# A nanobody against the alpha/beta domain of cryptochrome DASH

A loop leucine lies on the surface of the photolyase/cryptochrome alpha/beta domain of Synechocystis sp. cryptochrome DASH, and the starting nanobody surrounds it with framework and CDR2 side chains. All structures and binding effects described here come from computation, not measurement.

Target sequence: PTVLVWFRNDLRLHDHEPLHRALKSGLAITAVYCYDPRQFAQTHQGFAKTGPWRSNFLQQSVQNLAESLQKVGNKLLVTTGLPEQVIPQIAKQINAKTIYYHREVTQEELDVERNLVKQLTILGIEAKGYWGSTL

Starting nanobody: EVQLLESGGGEVQPGGSLRLSCAASGFTGSNSISSWYRQAPGKQREWVSVIYEKGPTNYAESVKGRFTISRDNAKNTLYLQMSSLRAEDTAVYYCAKFRVRLYPLNIYWGQGTLVTVKP

The predicted pose of the binder on its target:
């Protein structure tokens, strides 16, 4: 059996609660990042000063995460699609026991989490969401 | 060189139907997904629909049940069948193809086709 760590906006290894919890499981870890087509809907003209720059920053951050994982003997699986569809599909394909992820706070991200957890429950896969830094 | 060309836009009455096409040229290989987006006047571009390489689809809530995405691999063409059209569907519609690779993400955009829904 394996576990899956779903990286979202938390594109780093240090102080990463979901990764820490996945490591404590003692199981093999598949790390996944998913580019969501909905995030590329923003008009580039209205946000030109920050839009292309933020897109480059995201892609560089994903590359940096993948390199950091490689240094510790793992790989980042990078895919594209709606996370609530793609992540459960990957989890099923690898026979993952548990999916670990960082909880988010916006309504759009909460809706994604809700739909993702619904699909995982149907598949019999455990979902464990963690908040970021707390006191 | 990759080019995406949308067609099929035009004027239609409320409740009417249109089929949009997106012909791709220069796009080779697998491991891609295709999407439709739209941008109404004065608004941000919004996602409409996606189709995965293996066939699954998904839709924005505002169009679910009324729009159908499909493709013809032999013609390298993506379609959006729109029915029960409403005034709020008036927009420029864009197709996009995402070539999925580990670093960096490649996104190709079409130029858009205008759909106007008016009485």
């Amino acid at each position: 059996p394996t576990v899956l760590v779903w990286f979202r906006n938390d594109l780093r290894l240090h102080d990463h609660e979901p990764l820490h919890r996945a490591l404590k499981s003692g199981l093999a870890i598949t790390a996944v990042y998913c580019y969501d087509p909905r995030q590329f809907a923003q008009t580039h003209q209205g946000f030109a000063k920050t839009g292309p720059w933020r897109s480059n920053f995201l892609q560089q951050s994903v590359q940096n995460l993948a390199e950091s994982l490689q240094k510790v003997g793992n790989k980042l699986l990078v895919t594209t699609g709606l996370p609530e569809q793609v992540i459960p599909q990957i989890a099923k394909q690898i026979n993952a026991k548990t999916i670990y992820y960082h909880r988010e706070v916006t309504q759009e991200e909460l809706d994604v989490e809700r739909n993702l957890v619904k699909q995982l429950t149907i598949l019999g896969i455990e979902a464990k969401g963690y908040w970021g830094s707390t006191l | 060189e990759v080019q995406l060309l949308e067609s099929g836009g035009g004027e239609v009455q409320p409740g009417g139907s249109l089929r949009l096409s997106c012909a791709a040229s220069g796009f080779t290989g697998s491991n891609s997904i295709s999407s439709w987006y739209r941008q109404a006047p004065g608004k941000q571009r919004e996602w409409v629909s996606v189709i995965y390489e293996k066939g699954p689809t998904n839709y924005a809530e505002s169009v679910k049940g009324r729009f159908t995405i499909s493709r013809d691999n032999a013609k390298n063409t993506l379609y959006l069948q729109m029915s029960s059209l409403r005034a709020e569907d008036t927009a420029v519609y864009y197709c996009a193809k995402f070539r999925v690779r580990l670093y960096p993400l490649n996104i190709y955009w079409g130029q858009g086709t205008l759909v106007t829904v008016k009485p």

Numbering is sequential along each chain, not an antibody scheme. The leucine is target L82, and the binder's CDR3 covers a neighbouring patch that includes target Y35, F40 and V78. Each round edits the best design so far, and edits are carried forward only where stated.

## The L82 loop and the adjoining strand

In round 1, when you put Y52D into the binder, predicted affinity falls sharply. Binder Y52 rests against target G81, Q85 and V86 and hydrogen-bonds to Q85 and the L82 backbone. Aspartate probably lacks the reach and surface to replace it, and the variant cannot be placed reliably.

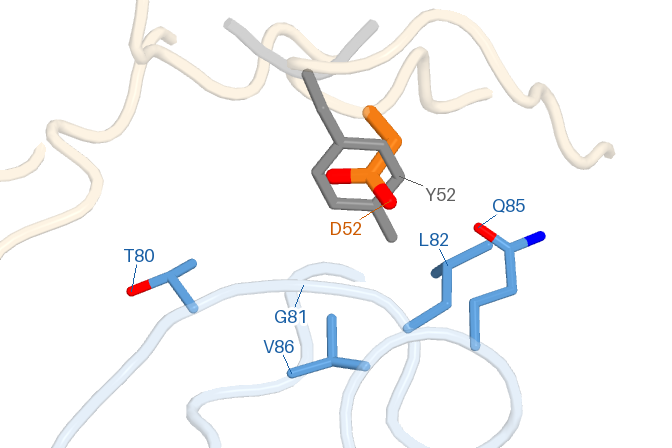
Y52D, with the old side chain gray, the new one orange, and target G81, L82, Q85 and V86 blue. Throughout, dashed lines are the polar contacts of just the one model drawn; the text goes by what most predictions agree on, which may be fewer bonds.

Round 2 sets P56T and V100L against the starting design, and predicted binding is a tie. Binder V100 lies against target T79, whereas leucine only grazes T80. Binder position 56, previously free, now brushes target Q85.

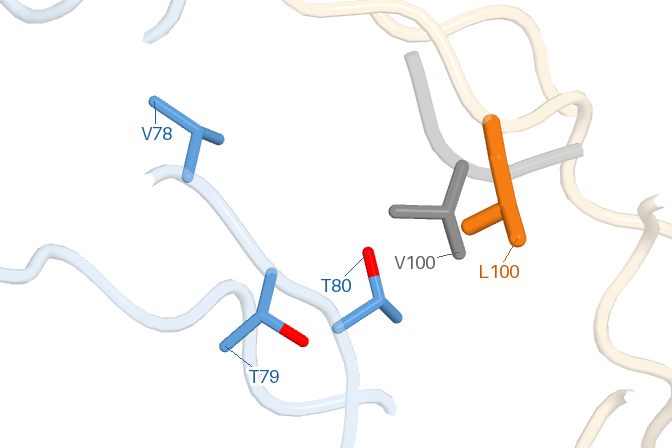
V100L beside target V78, T79 and T80.

For Y52D with L102G, round 3 predicts severely impaired binding. The side chain touching target V78 goes along with the tyrosine, and no dependable arrangement emerges. Y52D does as much alone, so this says little about L102G.

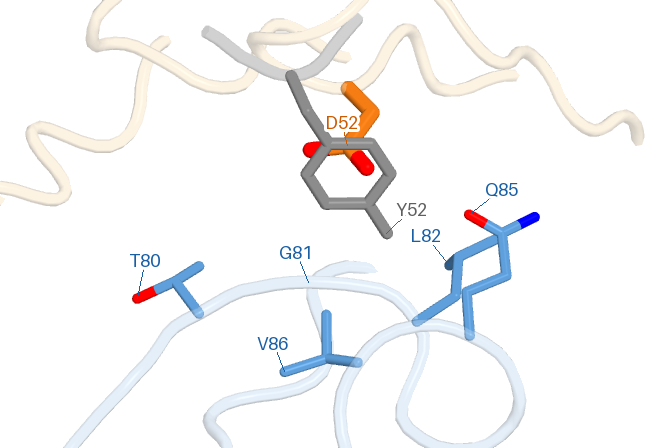
Y52D near target G81, L82, Q85 and V86.

When it comes to N58E, in round 4, modelled binding gets worse. Glutamate still touches target L82 and Q85 but lacks the asparagine's hydrogen bond to Q85. Binder Y52 also loses its hold on that glutamine, suggesting that the longer, charged side chain disturbs its neighbour.

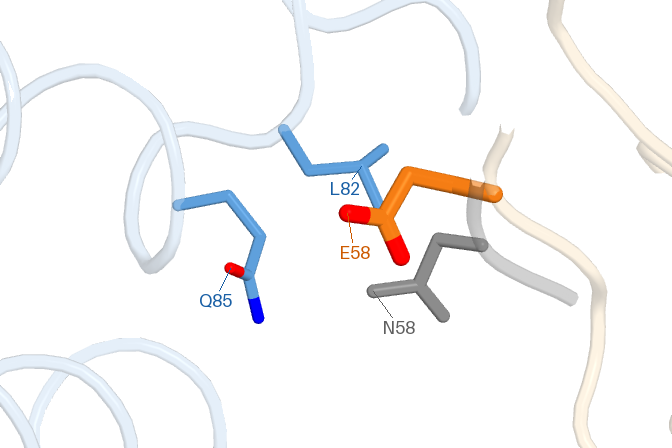
N58E beside target L82 and Q85.

## The CDR3 tip

Y103K, in round 5, leaves predicted binding essentially unchanged. The tyrosine leans on target helix residues V62 and Q63, while lysine finds no lasting partner. The binder shifts and brings its W109 against target F40 and T43, which may compensate.

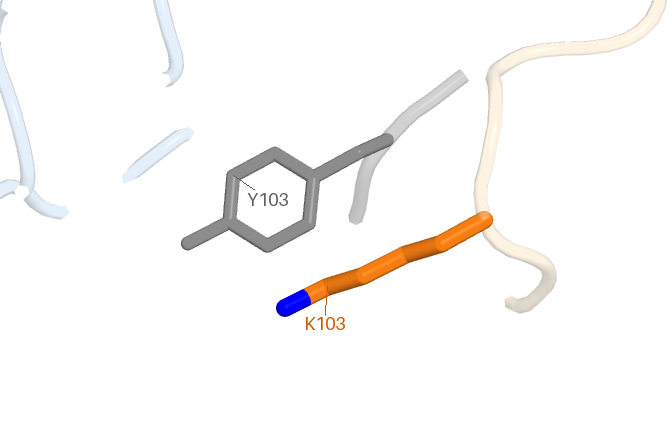
Y103K, with the old binder laid onto the new pose.

Under L102I and L105S, in round 6, computed affinity moves steeply downward. Binder L102 touches target V78, and binder L105 lies against target Y35 and F40 with a backbone hydrogen bond to Q59. The variant has no reliable placement. A small polar serine plausibly suits those aromatic rings poorly, but the two edits are not separated.

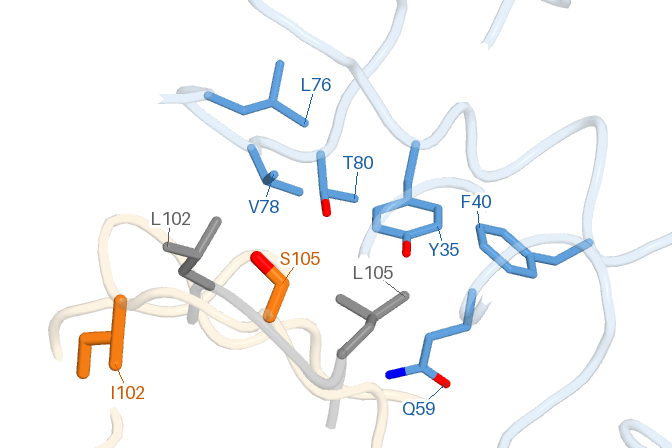
L105S and L102I among target Y35, F40, Q59 and V78.

## CDR2 around L82 and Q85

When you put N58G into the binder in round 7, predicted affinity rises, and the edit is carried forward. Glycine gives up the hydrogen bond to target Q85 and only skims it and L82, while binder R45 gains contact with target A41. Given the glutamate result, this position may benefit from leaving room.

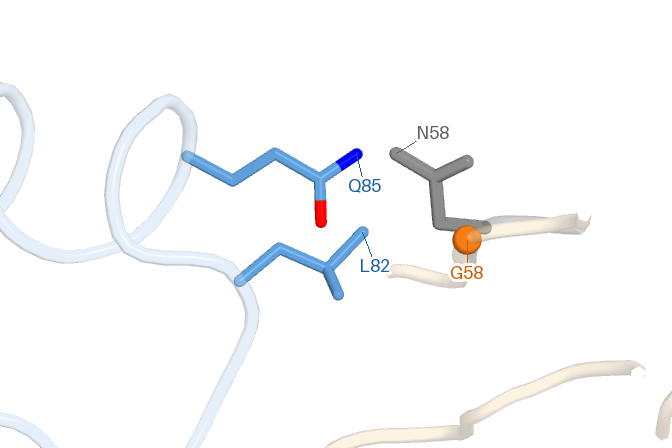
N58G beside target L82 and Q85.

Round 8 compares V50Y with the best design so far, and the predicted advantage lies heavily with the latter. Binder V50 sits against target L82. The variant settles into no trustworthy arrangement, probably because an aromatic ring overfills the space.

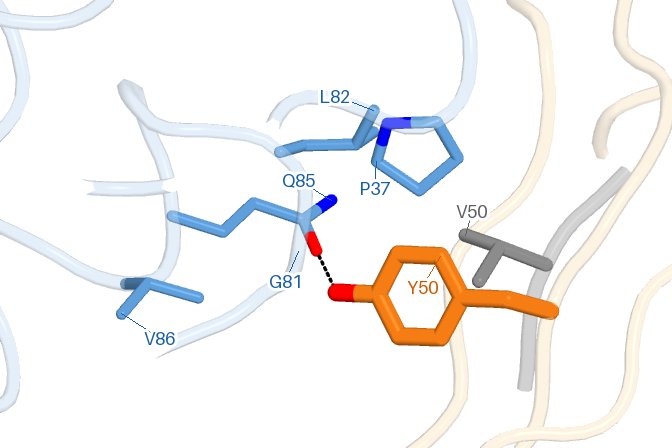
V50Y among target P37, G81, L82 and Q85.

## The flanks at W53 and T80

For I107M, round 9 predicts impaired binding. In the best design so far, binder I107 touches target F40 and W53 and forms a backbone-to-backbone hydrogen bond with W53. Methionine keeps both aromatic contacts but loses the bond, perhaps because its flexible chain positions the backbone less well.

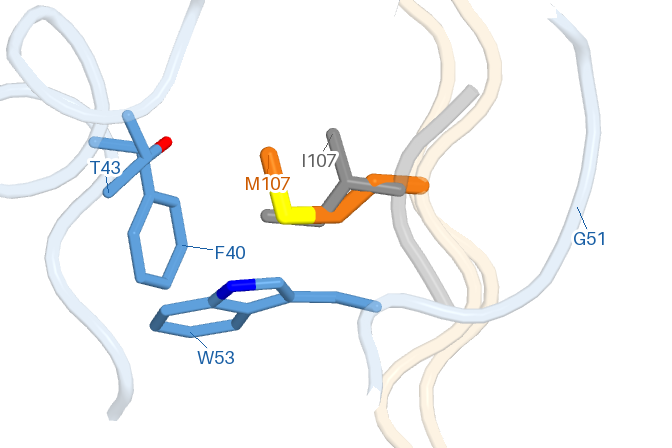
I107M near target F40, T43, G51 and W53.

When it comes to S32D, in round 10, modelled binding gets much better, and the edit joins N58G. This CDR1 serine has no stable contact, whereas aspartate rests on target T80. Binder I33 gains target G81, binder V100 takes over target V78 from L102, and the backbone of binder Y103 bonds to target Y35. The loops may seat differently, but no salt bridge appears to explain the gain.

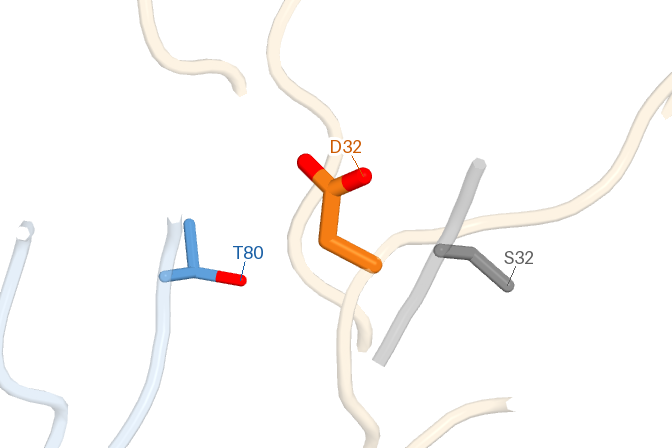
S32D beside target T80.

I107V, in round 11, weakens predicted binding. Like methionine, valine keeps target F40 and W53 as neighbours but loses the backbone bond to W53. Branching alone therefore seems insufficient without isoleucine's length.

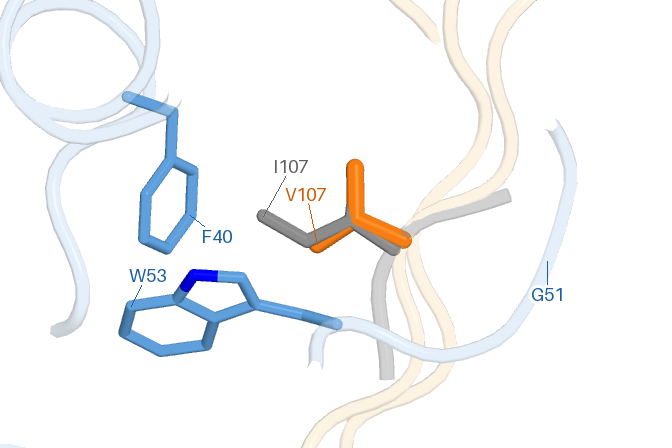
I107V near target F40, G51 and W53.

Under D32Y and L102G, in round 12, computed affinity hardly moves. Tyrosine loses the contact with target T80, and binder position 102 only grazes target V78 before and after. A new salt bridge from binder E1 to target K49 may offset a loss, but the tie cautions against treating the aspartate as essential.

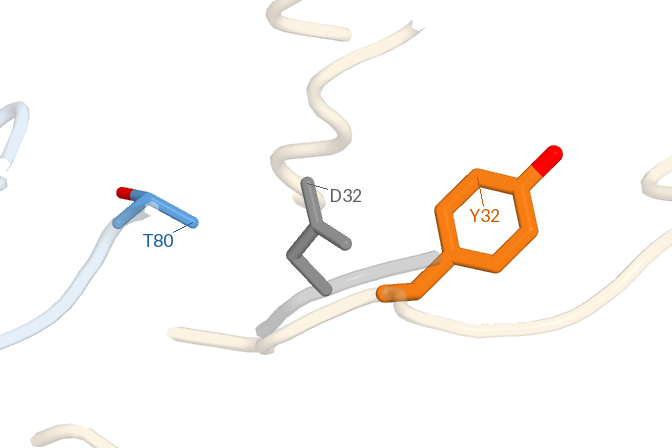
D32Y beside target T80.

When you put I107Y into the binder in round 13, predicted affinity falls sharply. Tyrosine leaves target F40 and W53 for G51, P52 and S55, and its backbone bonds to G51 instead of W53. The ring seems too large for the isoleucine's seat.

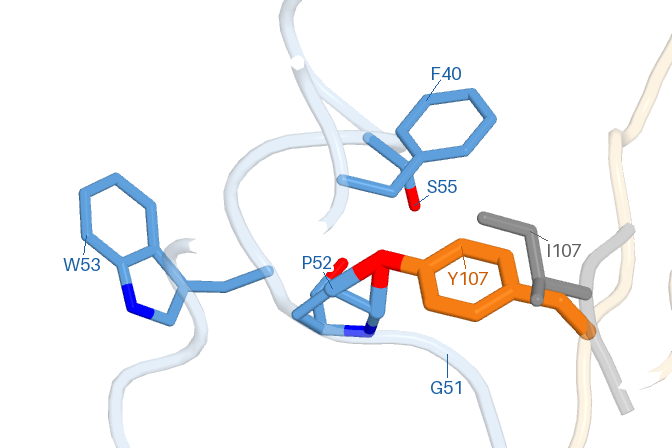
I107Y among target F40, G51, P52, W53 and S55.

## The nonpolar surface from Y35 to L82

Round 14 sets Y103W against the best design so far, which probably keeps the advantage in predicted binding. Binder Y103 now touches target Q63, A66 and V78, with its backbone bonded to Y35. Tryptophan merely brushes target Q59 and Q63. Since lysine is tolerated in an earlier design, a poor fit is more plausible than a strict need for tyrosine.

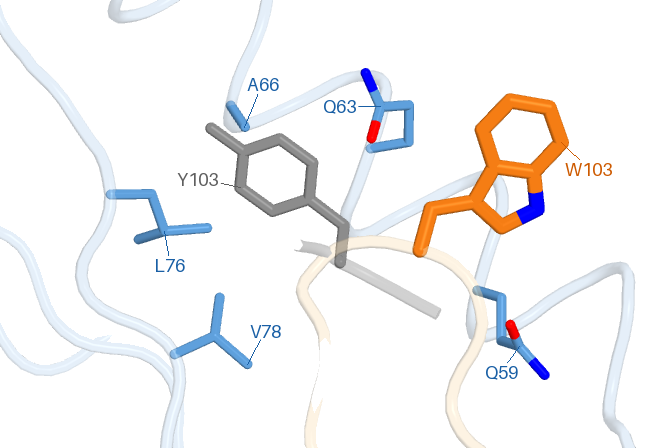
Y103W near target Q59, Q63, A66 and V78.

For V50T, round 15 predicts greatly impaired binding. Threonine loses the valine's contact with target L82 and scarcely reaches P37. The two side chains are similar in size, so the likely cost is a hydroxyl in a nonpolar spot.

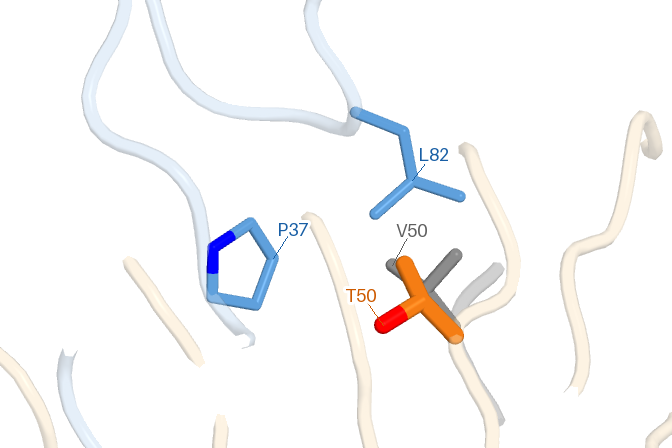
V50T beside target P37 and L82.

When it comes to V100A, in round 16, modelled binding gets worse. Valine spans target Y35 and V78, while alanine reaches only Y35, presumably leaving nonpolar surface uncovered.

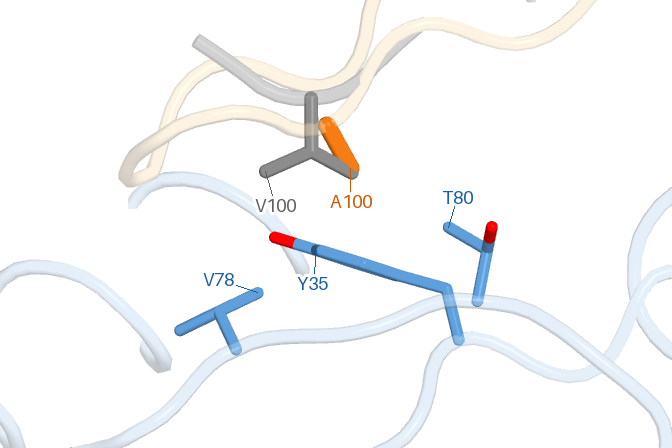
V100A near target Y35, V78 and T80.

## Along CDR2 and CDR3

E53D with P56S, in round 17, leaves predicted binding about the same. Neither acid at binder position 53 holds a contact, and serine just reaches target Q89 where proline has no partner. Several contacts that arrive with S32D disappear here without evident cost, so they cannot fully explain its effect.

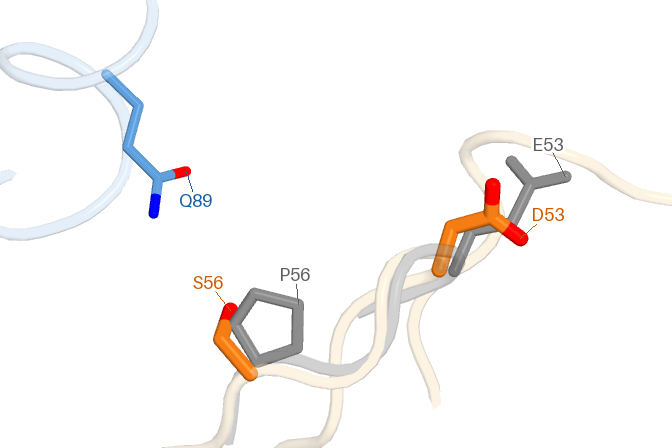
P56S and E53D with target Q89.

Under V100G, in round 18, computed affinity moves downward. Glycine holds neither target Y35 nor V78. Together with alanine's loss and leucine's tie in a paired edit, this suggests that the position needs some nonpolar bulk.

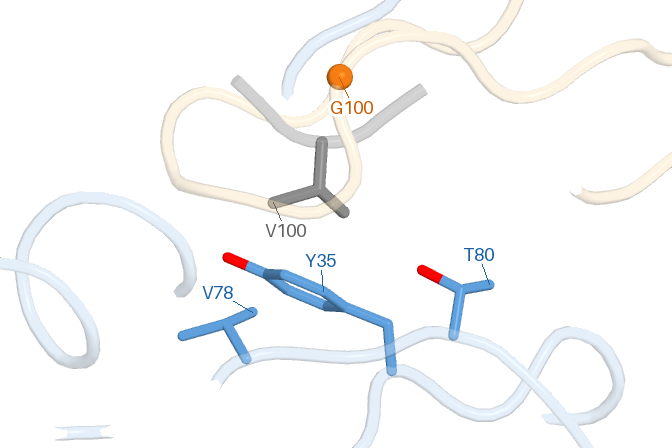
V100G near target Y35, V78 and T80.

When you put P56S and P104I into the binder in round 19, predicted affinity rises, and both edits are kept. Binder P104 only grazes target Q59, whereas isoleucine lies against R54 and Q59, whose methylene groups can offer nonpolar surface. Serine again just brushes target Q89. The contacts and round 17 point toward P104I, although it is never tested alone.

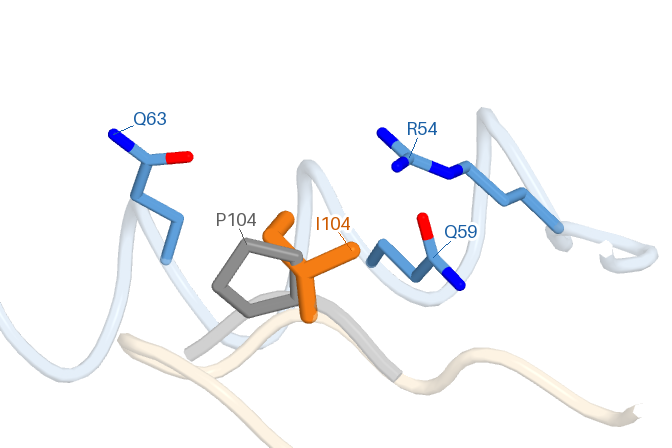
P104I near target R54, Q59 and Q63.

## The whole interface

The best design overall carries S32D, P56S, N58G and P104I. It is predicted to bind far better than the start, through a confidently modelled interface.

Final sequence: EVQLLESGGGEVQPGGSLRLSCAASGFTGSNDISSWYRQAPGKQREWVSVIYEKGSTGYAESVKGRFTISRDNAKNTLYLQMSSLRAEDTAVYYCAKFRVRLYILNIYWGQGTLVTVKP

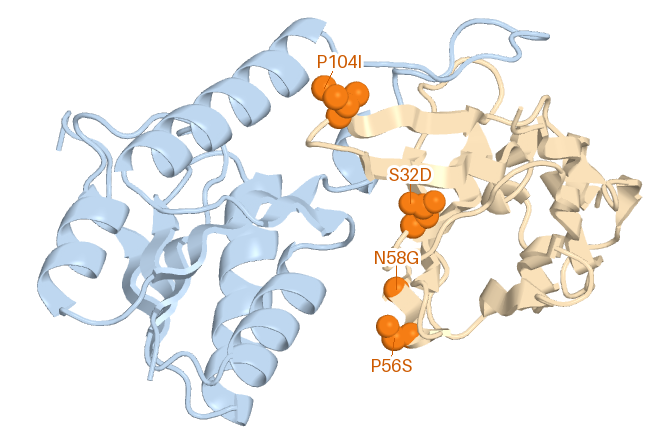
The final complex, with the target pale blue, the binder pale orange and side chains that differ from the start as orange spheres.

Around target L82 and Q85, the predictions favor a binder with compact, nonpolar V50, a tyrosine at 52 that both packs and hydrogen-bonds, and glycine at 58. Over target Y35, F40, W53 and V78, they favor aliphatic binder residues: valine-like bulk at 100, probably leucine at 105, and isoleucine at 107 with its backbone bonded to the target. Aspartate is strongly favored over serine at binder position 32, for uncertain reasons, and isoleucine at 104 appears to extend the packing.

Binder positions 53, 56 and 102 look more permissive, though only paired edits test them. The predictions argue against acids at binder positions 52 and 58, a hydroxyl or ring at 50, shrinking 100, replacing I107 with methionine, valine or tyrosine, and probably tryptophan at 103.